A nanobody against a cysteinyl-tRNA ligase anticodon binding domain-containing protein

The target is a protein from Pseudomonadota that contains a cysteinyl-tRNA ligase anticodon binding domain, and the sequence used may be just one domain of it. The site is largely helical, with aliphatic side chains set among charged residues and glutamines.

Target sequence: MGLLTVNPDEYLQEVSQGLAVAEIDQLITARNAARTQKNWAEADRIRDVLQAQGVVLEDSATGTSWRRG

Starting nanobody: QVQLVESGGGSVQAGGSLRLSCAASGYTIDDLIVAWFRQAPGKGDERVAVIFPGIGVTNYADSVKGRFTISQDNAKNTVYLQMNSLKPEDTALYYCASRDLLAAIGGYENWGQGTQVTVSS

Predicted structure:
């Protein structure tokens, strides 16, 4: 047995109450797609969403990485 | 204050399909993160699907991947959960929940009343 207790916070792998890693990765993928299409407003909105959820993006010449901030 | 109203639950035989609806008011769904949770008797809550309607990002629990699809209809300010290939273990009370897309880190703040899904063998 195990009472499978799934609440939004426990779904995340980390102690953070923010987004799951898979959701962060998908949001970054959506942001990359927006940047490729030169939809800068959408790319900025996705960055703002990530930042509100405690995720800081690090853009570089080789790509985008992230960390909890 | 966001208000969420679920509908579409019911009884179905294994292998069948149902579509749940989560109608939102108070906020446009583009400003929300919306998720479906379920609770079976004797089990804890499980988030089965999530959508970021303003962005279009979705994610699913492993237990439902390939069978459930979360989607949106902005004209009706509604999020849907299409449930295909239903199994008896999908029997549960299903709840939609939301949180503000740009609010600081936290849990889901608004919850519907739940709608029962019963899948018989």
């Amino acid at each position: 047995m195990g009472l499978l207790t799934v609440n939004p916070d426990e779904y995340l792998q980390e102690v953070s109450q923010g987004l799951a890693v898979a959701e962060i990765d998908q949001l970054i993928t959506a942001r990359n797609a927006a940047r490729t299409q030169k939809n800068w407003a959408e790319a900025d909105r996705i960055r703002d969403v990530l930042q509100a959820q405690g995720v800081v993006l690090e853009d570089s010449a080789t790509g985008t990485s992230w960390r909890r901030g | 204050q966001v208000q969420l109203v679920e509908s579409g639950g019911g009884s179905v035989q294994a292998g069948g399909s149902l579509r749940l609806s989560c109608a939102a008011s108070g906020y446009t769904i583009d400003d929300l993160i919306v998720a479906w949770f379920r609770q079976a008797p004797g089990k804890g809550d499980e988030r089965v699907a999530v959508i970021f309607p303003g962005i279009g990002v979705t994610n699913y629990a492993d237990s439902v991947k390939g069978r459930f699809t979360i989607s949106q209809d902005n004209a009706k300010n509604t999020v849907y959960l299409q449930m295909n290939s239903l199994k008896p273990e999908d029997t549960a009370l299903y709840y939609c929940a939301s949180r503000d897309l740009l609010a600081a880190i936290g849990g889901y703040e608004n919850w519907g009343q739940g709608t029962q899904v019963t899948v018989s063998s």

Numbering runs sequentially along each chain and follows no antibody scheme. All structures and binding effects here are predictions, so experiments could show something different.

At the start, the binder's CDR2 lies across target E23, Q26 and L27 and reaches R45, I46 and V49, while its framework R47 forms a salt bridge with target E23. CDR3 covers target D48, V49, A52 and Q53. Each candidate is built on and compared with the working design, the best one so far. Substitutions are always in the binder.

The first candidate is V57T+R99W+L101W. Binder V57 rests on target Q26 and L27, binder R99 hydrogen-bonds to target Q53, and binder L101 lies against target V49 with a backbone hydrogen bond to Q53. It is predicted to bind far worse, and the starting design stays. No reliable pose emerges. Two tryptophans may crowd CDR3, but their effect cannot be separated from that of V57T.

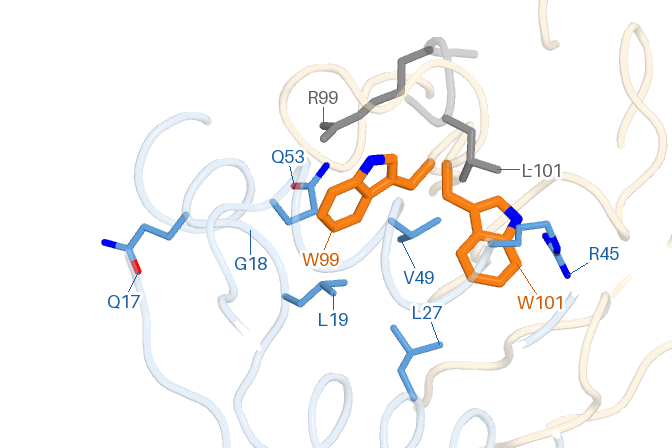
L101W and R99W near target R45, V49 and Q53, with old side chains in gray, new ones in orange and target residues in blue. Only one of the repeated predictions is pictured each time, with dashes for its possible hydrogen bonds; some don't hold up in repeat predictions, and the text doesn't count them.

L101E+A104R replaces that same leucine on target V49, along with a CDR3 alanine that only grazes target A52. The pair is predicted to be helpful and enters the working design. Binder E101 keeps the leucine's contacts and adds a salt bridge to target R45, while binder R104 still only grazes target A52. Binder I33 and F52 also gain contact with target Q53 and V49, respectively. Glutamate plausibly suits this spot because its methylenes can cover the valine while its carboxylate reaches the arginine, though neither substitution is tested alone.

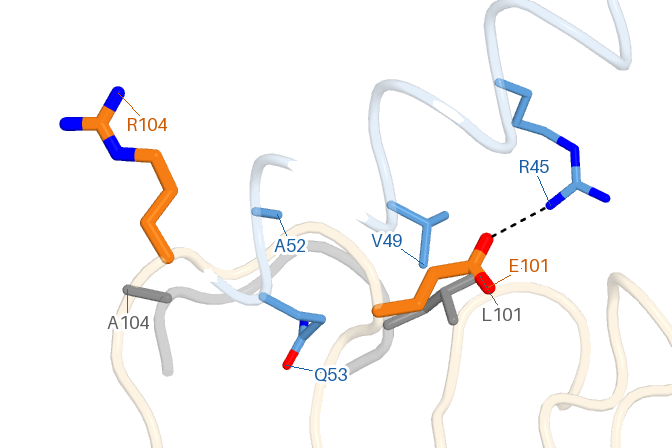
L101E and A104R with target R45, V49, A52 and Q53.

In F52N+G54Y+R104Q, the outgoing phenylalanine touches target L19, L27 and V49, the glycine has a backbone hydrogen bond to target R45, and the arginine brushes target A52. The combination is predicted to be very harmful and is dropped. Without a dependable pose, losing an aromatic ring from a hydrophobic patch is only one possible cause.

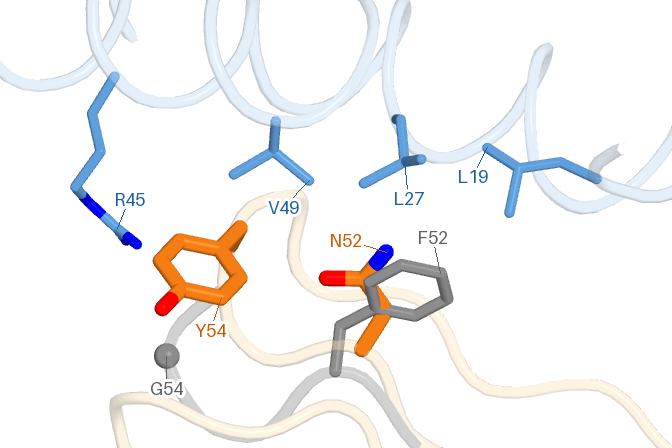
F52N and G54Y laid onto the earlier design's pose, beside target L19, L27, R45 and V49.

D31K+I55T+A103S spans all three CDRs. Binder D31 has no lasting target contact, I55 sits on target L27, I46 and V49, and binder A103 skims target A52 and Q53. Predicted to bind better, this becomes the working design. Binder T55 touches target L27, A30 and I46, binder S103 makes a backbone hydrogen bond to target Q53, and binder K31 finds no steady partner. Binder F52 trades target V49 for E23, and binder G54 loses its bond to target R45. The smaller threonine may let CDR2 settle differently, but the credit belongs to the set.

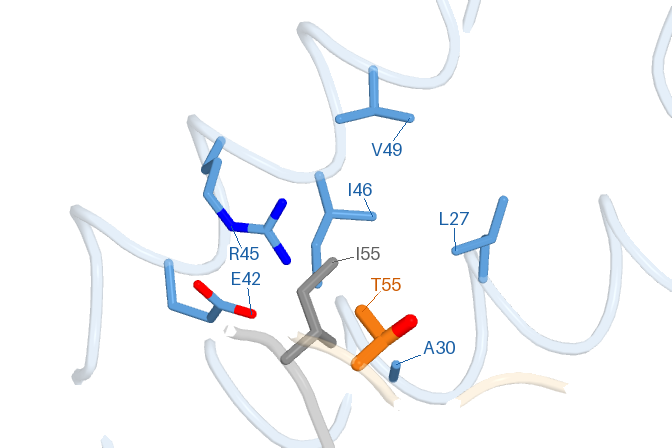
I55T among target L27, A30, I46 and V49.

Y108F removes the hydroxyl from a CDR3 tyrosine lying against target S16. It is predicted to be harmful, so tyrosine stays. The phenylalanine holds no steady contact and the pose moves, suggesting that the polar tip helps locate the ring by the serine.

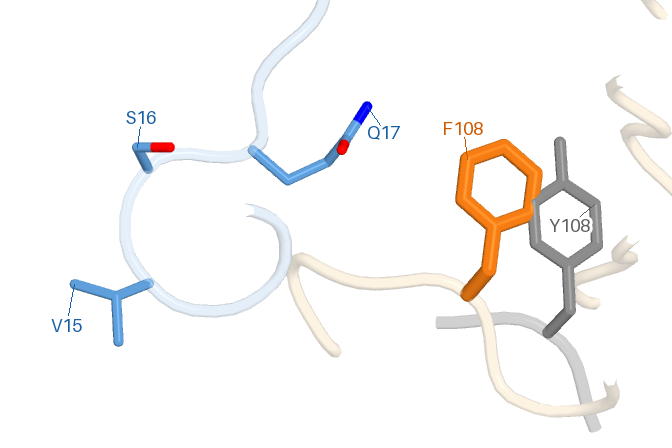
Y108F with target V15, S16 and Q17.

Next comes T55I+E101S+G106Q, replacing the threonine on target L27, A30 and I46, the glutamate paired with target R45, and a CDR3 glycine just reaching target Q17. This candidate is predicted to bind much worse and is set aside. The isoleucine keeps target L27 and I46 but not A30, the serine keeps everything except the salt bridge, and the glutamine only brushes target Q17 and G18. Binder G54 regains its bond to target R45. The missing charge pair is a reasonable suspect, although the other substitutions may contribute.

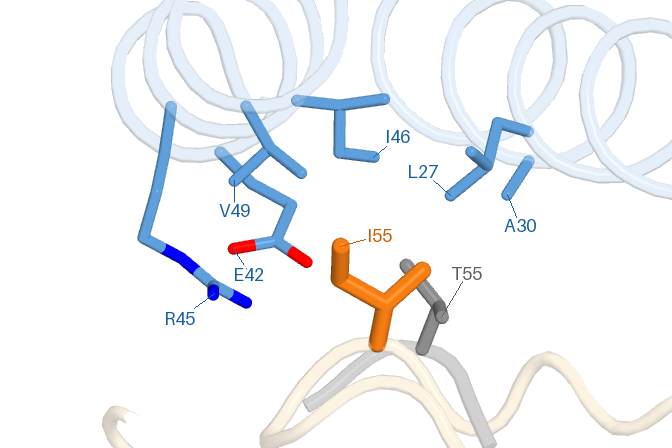
T55I beside target L27, A30, R45 and I46.

G107V puts a branched side chain on a CDR3 glycine in faint contact with target S16 and Q17. The change is predicted to be strongly harmful and is not kept. The valine meets target Y11 in a shifted pose. Perhaps the loop needs the small size or backbone freedom of glycine here.

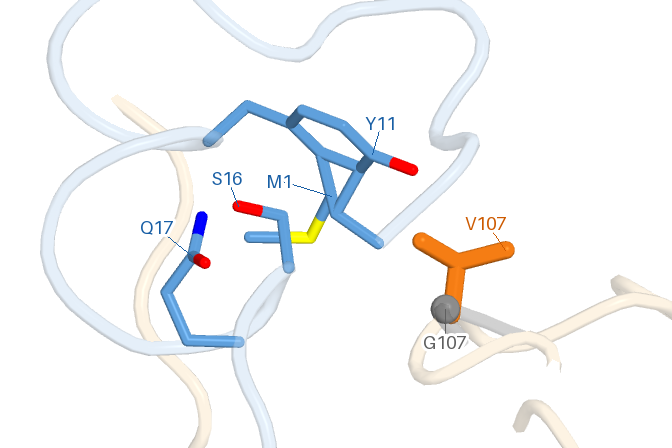
G107V with target Y11, S16 and Q17.

F52V+V57F+G106R alters the ring on target L19, E23 and L27, the valine on target Q26 and L27, and the glycine near target Q17. It is predicted to bind far worse, leaving the working design unchanged. Binder V52 reaches only target L19, binder F57 lies on target E23 and Q26, and binder R106 rests on target Q17. Binder I33 and P53 pick up target L19 and R45, respectively, but binder T55 leaves target L27 and A30, and binder T58 loses its backbone bond to target Q26. CDR2's withdrawal from target L27 probably outweighs the new contacts.

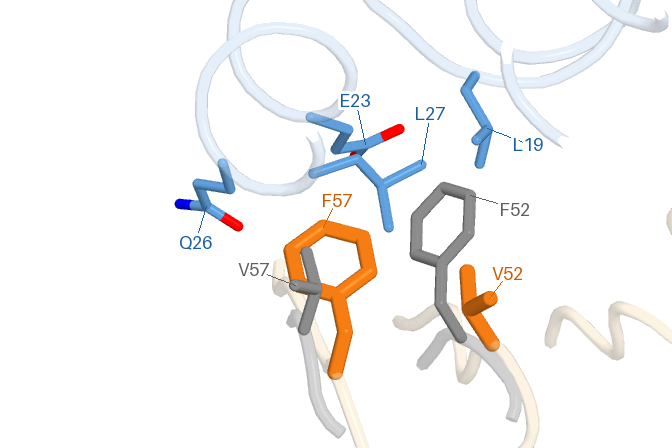
V57F and F52V over target L19, E23, Q26 and L27.

R99K shortens the basic CDR3 residue that hydrogen-bonds to target Q53. The substitution is predicted to be helpful and is carried forward. Lysine bonds to the same glutamine, so the contacts do not explain the gain. Its slimmer end may simply fit more easily than a guanidinium group.

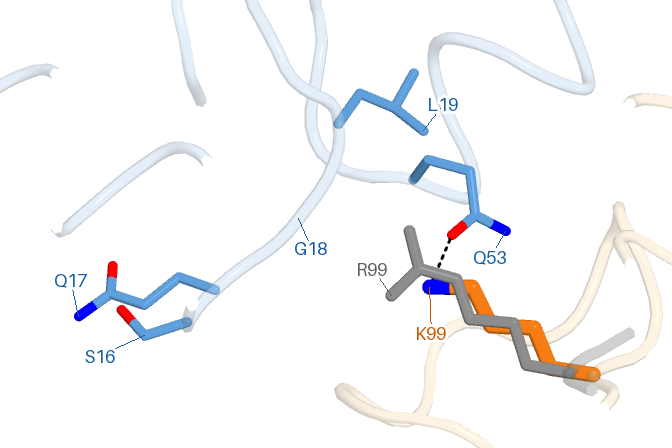
R99K near target Q17, L19 and Q53.

R104G removes a side chain that, in the current working design, rests against target A52. This is predicted to bind worse, and arginine is retained. The glycine only skims target A52 and Q53, and the pose changes. Binder I105 gains a backbone bond to target A52 and contact with Q53 and G54, while binder I33 and S103 let go of target Q53. The arginine may help hold the loop in register, since no salt bridge points to a role for its charge.

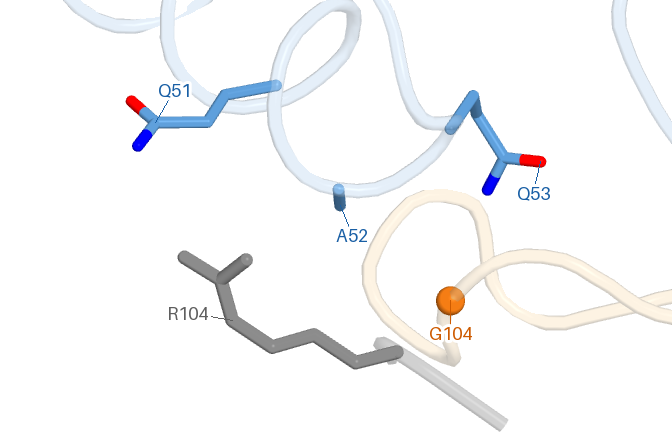
R104G beside target Q51, A52 and Q53.

I33V+L102P changes the CDR1 isoleucine touching target Q53 and the CDR3 leucine covering target D48 and V49. Together they are predicted to be very harmful, and neither is kept. The binder cannot be placed with confidence. Proline removes a backbone NH and restricts the loop, which could be disruptive, but trimming the isoleucine may also matter.

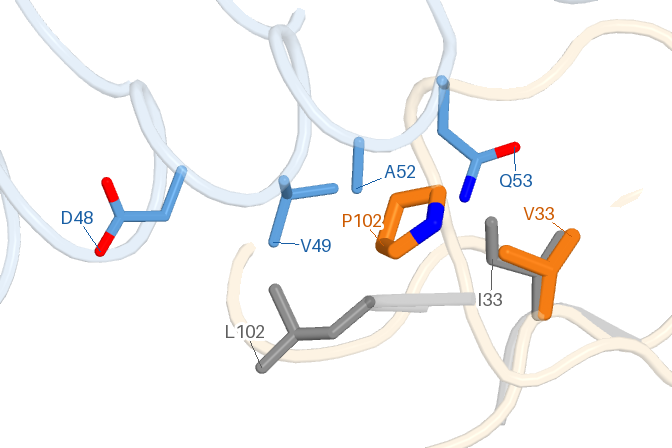
L102P and I33V laid onto the earlier design's pose, with target D48, V49, A52 and Q53.

T58A+L102P+R104Y changes that leucine together with the threonine whose backbone bonds to target Q26 and the arginine on target A52. The candidate is predicted to bind much worse and is discarded. Again there is no trustworthy pose. The shared proline draws suspicion, though it has not been isolated.

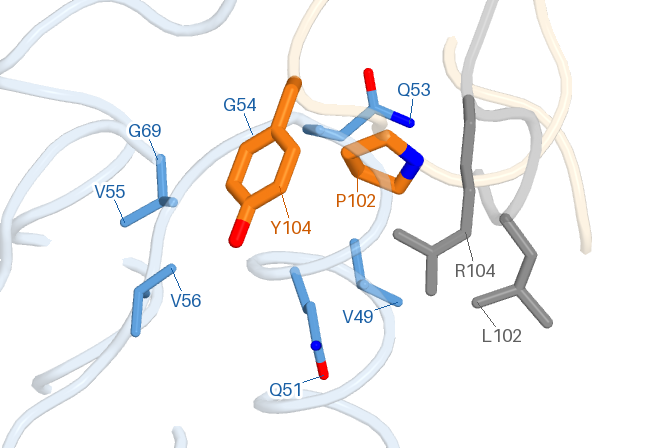
L102P and R104Y laid onto the earlier design's pose, near target V49, Q51 and Q53.

T55L places a larger, nonpolar side chain where threonine meets target L27, A30 and I46. It is predicted to be harmful, so threonine remains. Leucine keeps target L27 and I46 and adds R45 and V49, but loses A30. A compact fit toward that alanine seems to matter more than broader hydrophobic coverage.

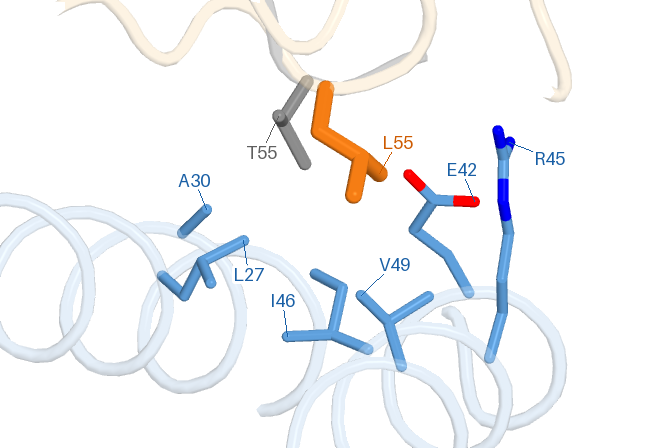
T55L among target L27, A30, R45, I46 and V49.

F52W+V57T enlarges the ring on target L19, E23 and L27 and introduces a hydroxyl where valine touches target Q26 and L27. The pair is predicted to bind far worse and is not adopted. Tryptophan contacts target L19, L27, V49 and Q53 and hydrogen-bonds to E23, threonine keeps the valine's partners, and binder I33 loses target Q53. The indole may displace that isoleucine, or the hydroxyl may be costly to bury against a leucine.

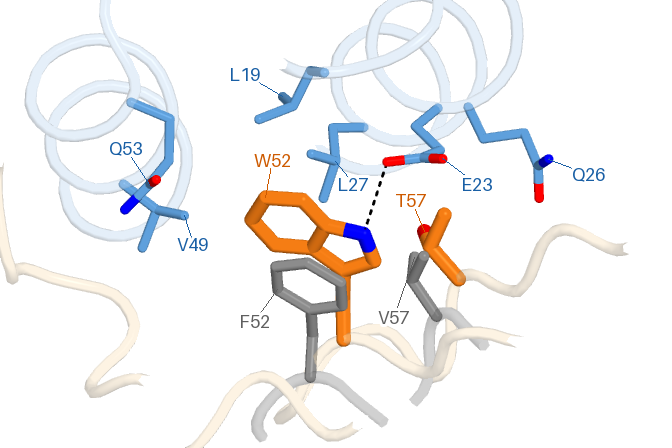
F52W and V57T with target L19, E23, Q26, L27, V49 and Q53.

F52Y adds only a hydroxyl to the ring on target L19, E23 and L27. It is predicted to be severely harmful, and phenylalanine stays. Tyrosine hydrogen-bonds to target E23 and still touches E23 and L27, but no longer L19. The pose shifts, and binder V50 comes off target E23. Accommodating the polar group probably pulls the ring from its hydrophobic seat.

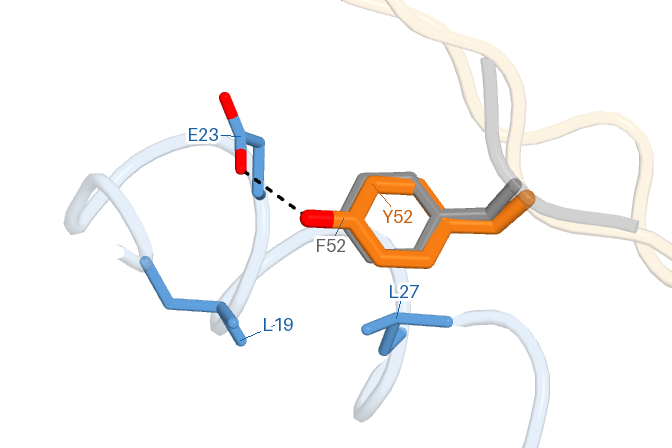
F52Y against target L19, E23 and L27.

V57E+K99H replaces the valine on target Q26 and L27 and the lysine bonded to target Q53. This candidate is predicted to bind much worse, and the working design stands. No clear pose is available to interpret. A carboxylate beside target L27 and near E23 could be unfavorable, and histidine may not reach as lysine does.

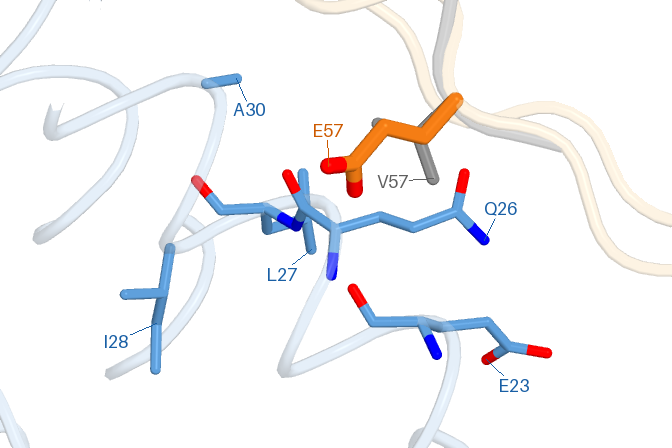
V57E laid onto the earlier design's pose, by target E23, Q26 and L27.

V50Y+T55Q enlarges the valine touching target E23 and the threonine on target L27, A30 and I46. The pair is predicted to be very harmful and is left out. The complex has no well-defined arrangement, so crowding beneath CDR2 is only a guess.

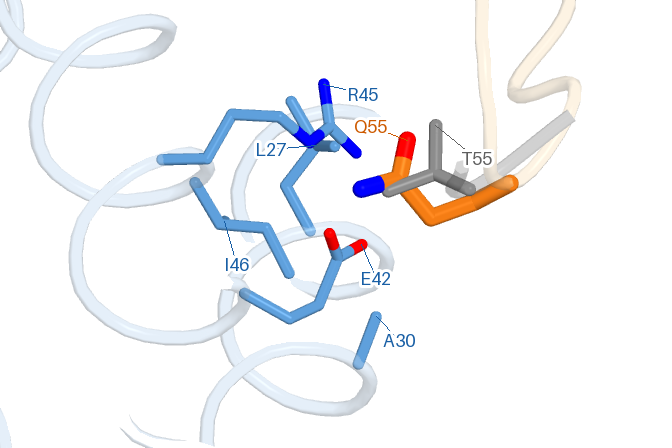
T55Q with target L27, A30 and I46.

The best design overall is D31K+I55T+R99K+L101E+A103S+A104R. It is predicted to bind far better than the starting nanobody, with a confidently modelled interface.

Final nanobody: QVQLVESGGGSVQAGGSLRLSCAASGYTIDKLIVAWFRQAPGKGDERVAVIFPGTGVTNYADSVKGRFTISQDNAKNTVYLQMNSLKPEDTALYYCASKDELSRIGGYENWGQGTQVTVSS

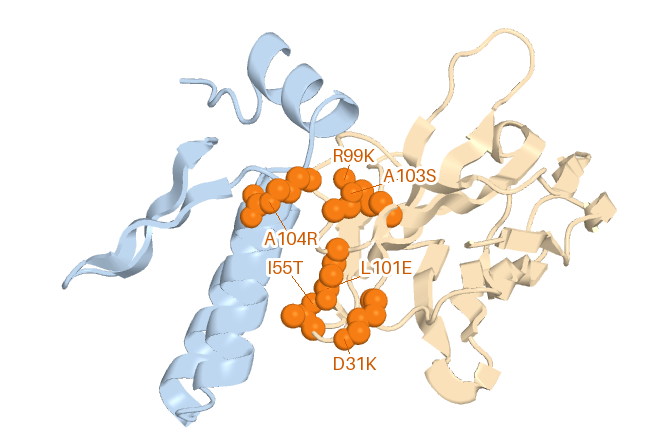
The whole final complex, with the target in pale blue, the binder in pale orange and side chains that differ from the start as orange spheres.

The predictions favor a binder whose CDR2 fits closely around target L27, with phenylalanine at binder position 52, a compact threonine at 55 and valine at 57. Single substitutions support the first two, while the valine was only changed alongside other residues. Around this patch, binder R47, V50 and N59 engage target E23, and the backbone of binder T58 holds target Q26.

In CDR3, the predictions favor lysine at 99 for target Q53 and arginine over glycine at 104 against target A52. Combined substitutions also point, less firmly, to glutamate at 101 for target R45, leucine at 102 over target D48 and V49, and serine at 103 with its backbone bonded to target Q53. Binder G107 and Y108 are best retained. The predictions argue against a polar ring at binder position 52, extra bulk at 55 or 107 and, probably, proline at 102. On this surface, a new contact is seldom predicted to pay when it unseats those around target L27 or Q53.